# Nanobody mutations against the CARD11 CARD domain

The target was the CARD domain of human caspase recruitment domain-containing protein 11 (CARD11).

Target sequence: EEDALWENVECNRHMLSRYINPAKLTPYLRQCKVIDEQDEDEVLNAPMLPSKINRAGRLLDILHTKGQRGYVVFLESLEFYYPELYKLVTGKE

Starting nanobody, numbered sequentially along the chain: QLQLVESGGGLVQAGGSMRLSCAASRNIRDYIMGWHRQAPGKQRELVAKILEDSTRYADSVKGRFTISRDNTKNTVYLQMNSLKVEDTAVYYCAAYDIEDQEYYWGQGTQVTVSS

All structures and binding outcomes here were computed, not measured.

## CDR2 and CDR1 around target Y19

Round 1 introduced L51M in CDR2, and the nanobody was predicted to bind less strongly. In the starting design, which served as the reference until a variant beat it, L51 lay against target M15, Y19 and L88. Methionine reached the same residues, but neighbouring binder E52 lost its salt bridge to target R18 and its hydrogen bond to Y19. Branched leucine may have seated the loop better than the longer, more flexible methionine.

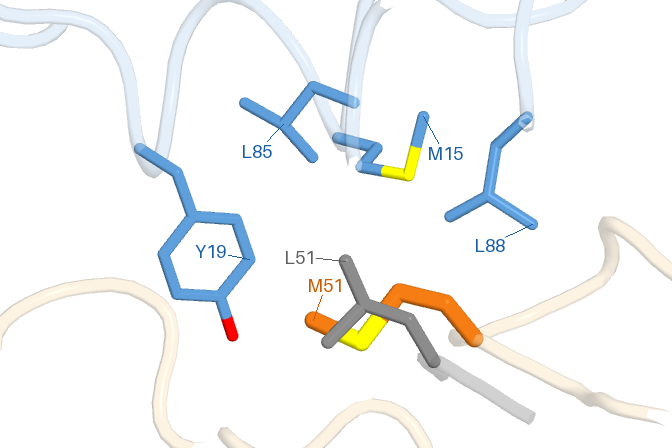
L51M beside target M15, Y19, L85 and L88, with the old side chain gray, the new one orange and target residues blue. Here and below, any dashes link polar atoms that lie close in one sampled model; a bond that most other predictions lack is treated as absent in the text.

In round 2, the CDR1 variant R29I tied with the reference on predicted affinity and was not kept. Arginine had rested against the similarly charged target R18. Isoleucine gave up both that repulsion and that contact, which may have offset each other, and retained the backbone hydrogen bond to target Y19.

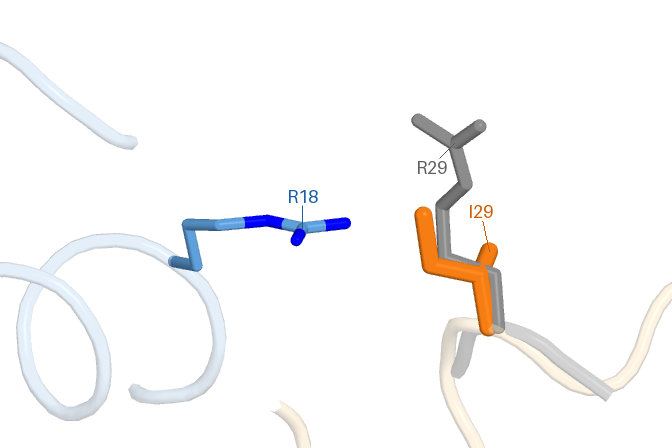
R29I beside target R18.

Predicted binding after R29E+D30L, in round 3, was about the same. E29 formed a salt bridge with target R18, while L30 stayed against target Y19 but lost aspartate's bridge to R18 and hydrogen bond to Y19. In effect the charge pair moved one position along CDR1, a plausible reason for the tie. Neither mutation was retained.

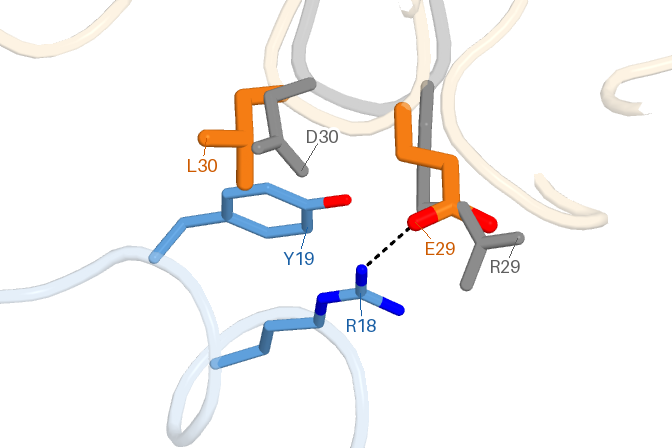
R29E+D30L beside target R18 and Y19.

## CDR3 along target Y81 to E84

In round 4, modelled binding to the target under Y96H was impaired, so Y96 stayed. Both rings touched target E84, but with histidine, binder I98 left target L85 and binder Q101 lost its hydrogen bond to the backbone of target Y81. The larger tyrosine ring may have supported the surrounding loop.

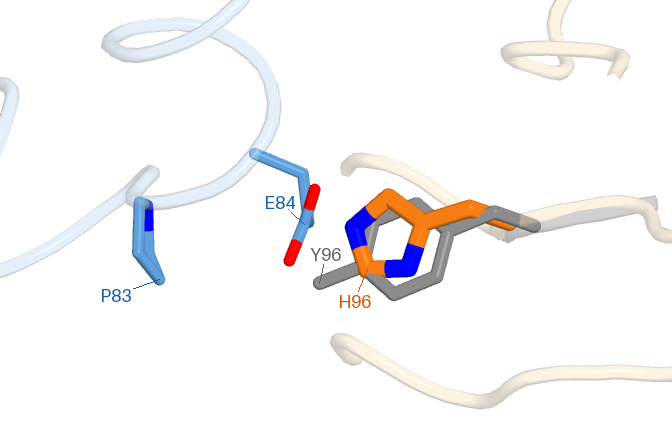
Y96H beside target P83 and E84.

With Q101N in round 5, the nanobody was expected to bind about as strongly, and the reference stood. The shorter amide still met target P83 but no longer bonded to the Y81 backbone, suggesting that this hydrogen bond was dispensable.

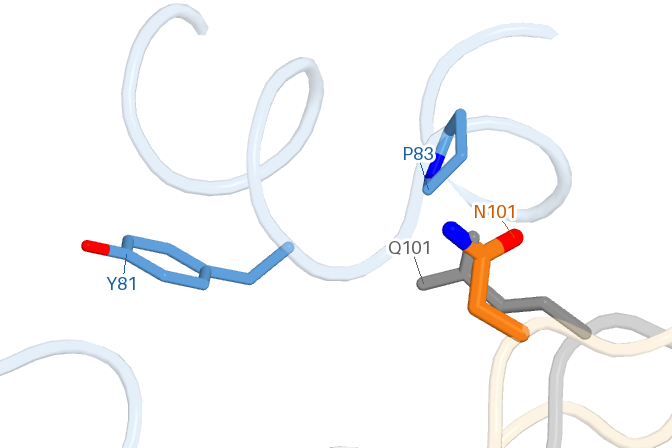
Q101N beside target Y81 and P83.

## CDR2 around target L88

In round 6, the R56L variant beat the reference on predicted affinity and replaced it. Arginine had contacted target L88 and G91 and donated a hydrogen bond to the L88 backbone. Leucine instead lay against target K87 and G91, at the end of the helix. An uncharged side chain may have been a more comfortable neighbour for the lysine, though the contacts did not clearly explain the gain.

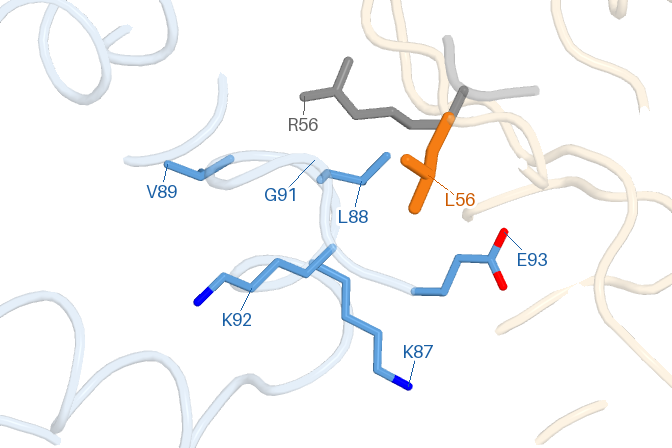
R56L beside target K87, L88, V89 and G91.

Computed binding after L51Y, in round 7, was weaker, and L51 remained. Tyrosine kept contact with target M15 and Y19 and added a hydrogen bond to Y19, but lost L88. Binder I32 also came away from target E84 and L88. The ring was probably too bulky for this hydrophobic site, disrupting more than its hydrogen bond repaid.

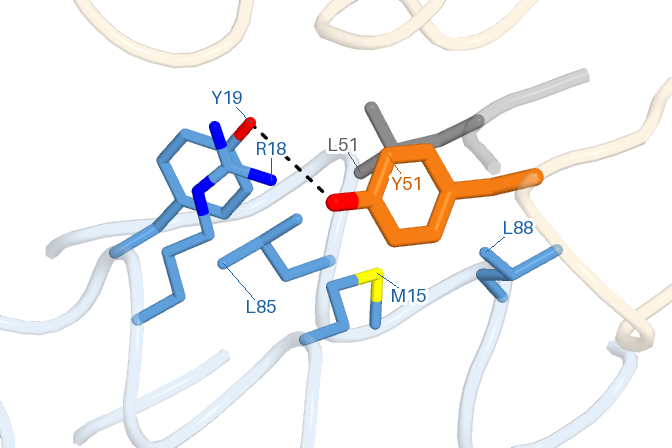
L51Y beside target M15, R18, Y19, L85 and L88.

## CDR1 at target R18 and Y19

In round 8, predicted binding under R29Q was preserved. In the R56L reference, binder R29 only grazed target R18 and Y19. Glutamine made a backbone hydrogen bond to Y19, with no evident benefit, and was not adopted.

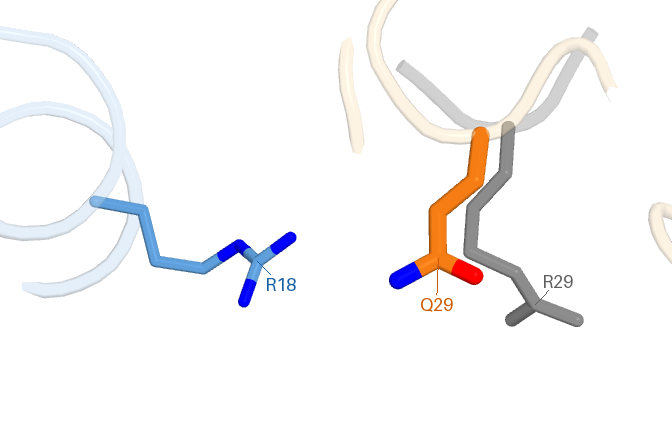
R29Q beside target R18.

Round 9 applied R29I to the R56L reference, and the nanobody was predicted to bind about as strongly. Isoleucine made the same backbone bond to target Y19 as glutamine had. Similar results for polar and hydrophobic residues suggested that this side chain mattered little, and R29 stayed.

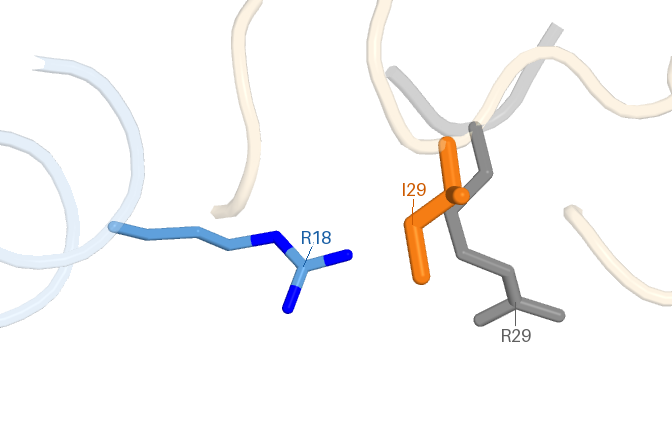
R29I beside target R18.

In round 10, the D30E variant drew level with the reference on modelled affinity and was set aside. Glutamate kept the salt bridge to target R18 but lost aspartate's hydrogen bond and packing with Y19. Keeping the charge pair may have been enough, although a new bridge between binder K49 and target E93 could also have compensated.

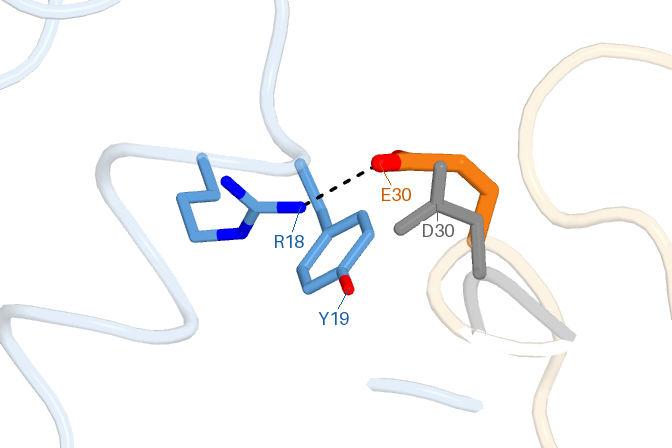
D30E beside target R18 and Y19.

Predicted binding after D30W, in round 11, was weaker, so D30 was retained. Tryptophan only brushed target R18 and Y19, forfeiting the salt bridge and hydrogen bond, and binder I98 separated from target Y82 and L85. Unlike in round 3, no acid at position 29 took over the pairing with R18. Both the missing charge and the added bulk may have contributed.

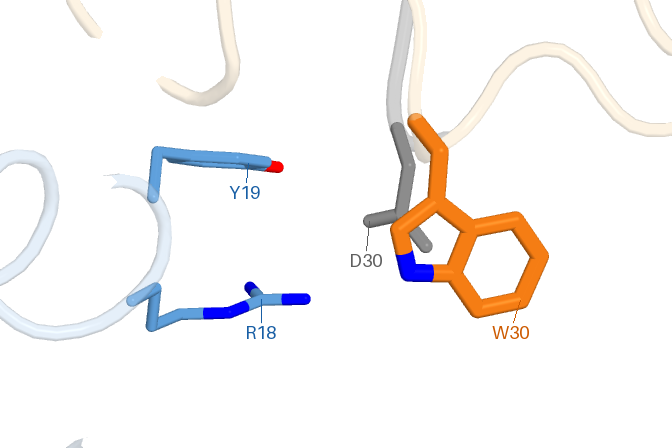
D30W beside target R18 and Y19.

## CDR2 between target M15 and G91

In round 12, computed binding to the target under S54L+L56R was improved, and this variant became the reference. Binder S54 had formed a hydrogen bond with target N12. Leucine instead settled against target M15 and L88, extending the hydrophobic contact made by binder L51. The restored R56 touched target L88 and G91 and hydrogen-bonded to the backbones of L88 and V89, a natural role for arginine where a helix ends and leaves carbonyls exposed.

Because position 56 had reverted, this design differed from the start only by S54L, so that mutation was favorable alongside R56. Whether the reversion itself helped was not isolated.

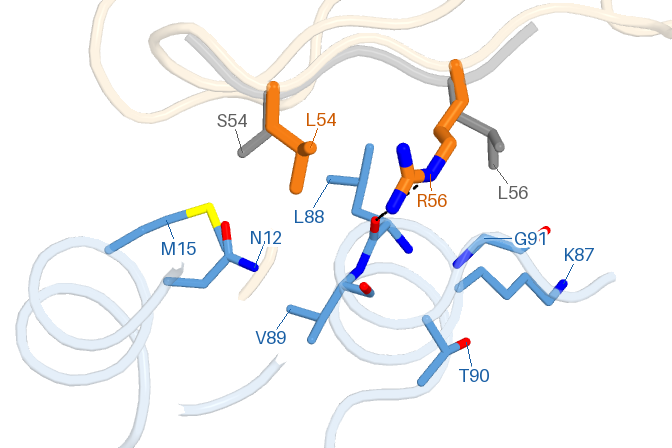
S54L+L56R beside target N12, M15, L88, V89 and G91.

## CDR1 at target R18 and CDR3 at target E84

With R29E in round 13, the nanobody was expected to bind about as strongly, and the mutation was dropped. Glutamate replaced the repulsion from target R18 with a salt bridge, but the backbone hydrogen bond to Y19 disappeared. With binder D30 and E52 already available to R18, another acid probably had little to add.

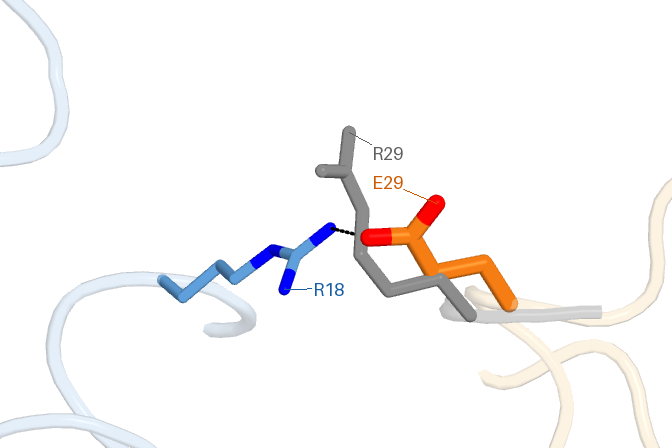
R29E beside target R18.

In round 14, the CDR3 variant Y103W came out slightly ahead of the reference on predicted affinity and was kept. Tyrosine had made only marginal contact with target E84 in that reference, whereas tryptophan rested against it. The broader ring presumably covered more of the glutamate side chain.

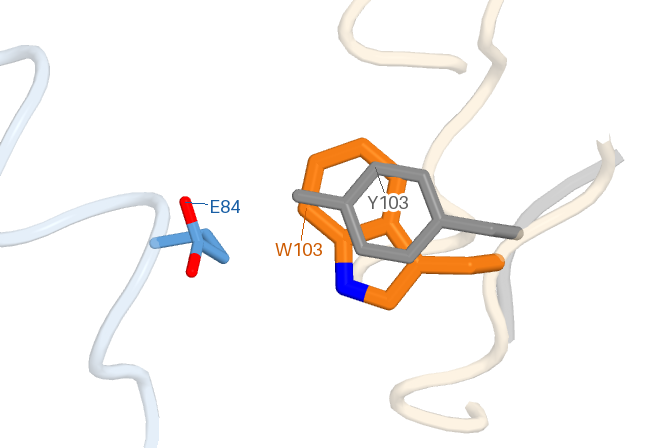
Y103W beside target E84.

## The whole interface

The best design overall was the round 14 variant, which carried S54L+Y103W relative to the start. It was predicted to bind far better than the starting nanobody, with moderate confidence in its modelled interface.

Final sequence: QLQLVESGGGLVQAGGSMRLSCAASRNIRDYIMGWHRQAPGKQRELVAKILEDLTRYADSVKGRFTISRDNTKNTVYLQMNSLKVEDTAVYYCAAYDIEDQEWYWGQGTQVTVSS

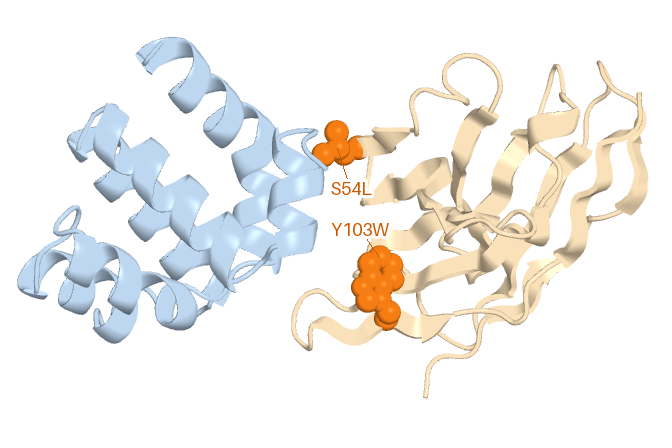
The final complex, with the target pale blue, the binder pale orange and side chains that differ from the start as orange spheres.

The predictions favored hydrophobic coverage of target M15, Y19 and L88, supplied by leucines at binder positions 51 and 54, with the unmutated I32 and I98 alongside. Shape appeared to matter at 51, where both methionine and tyrosine fared worse. At binder position 56, leucine was preferred in the presence of S54, but the best design used arginine to engage the backbone at the end of the target helix.

Near target R18, the predictions favored keeping an acid in CDR1: aspartate or glutamate at 30, or glutamate at 29 when 30 was leucine. Beside target E84 they favored large aromatic rings, with tyrosine at binder position 96 and, by a slight margin, tryptophan at 103. Binder positions 29 and 101 tolerated every substitution tried. The changes to avoid were a longer or bulkier residue at 51, histidine at 96 and tryptophan in place of the acid at 30.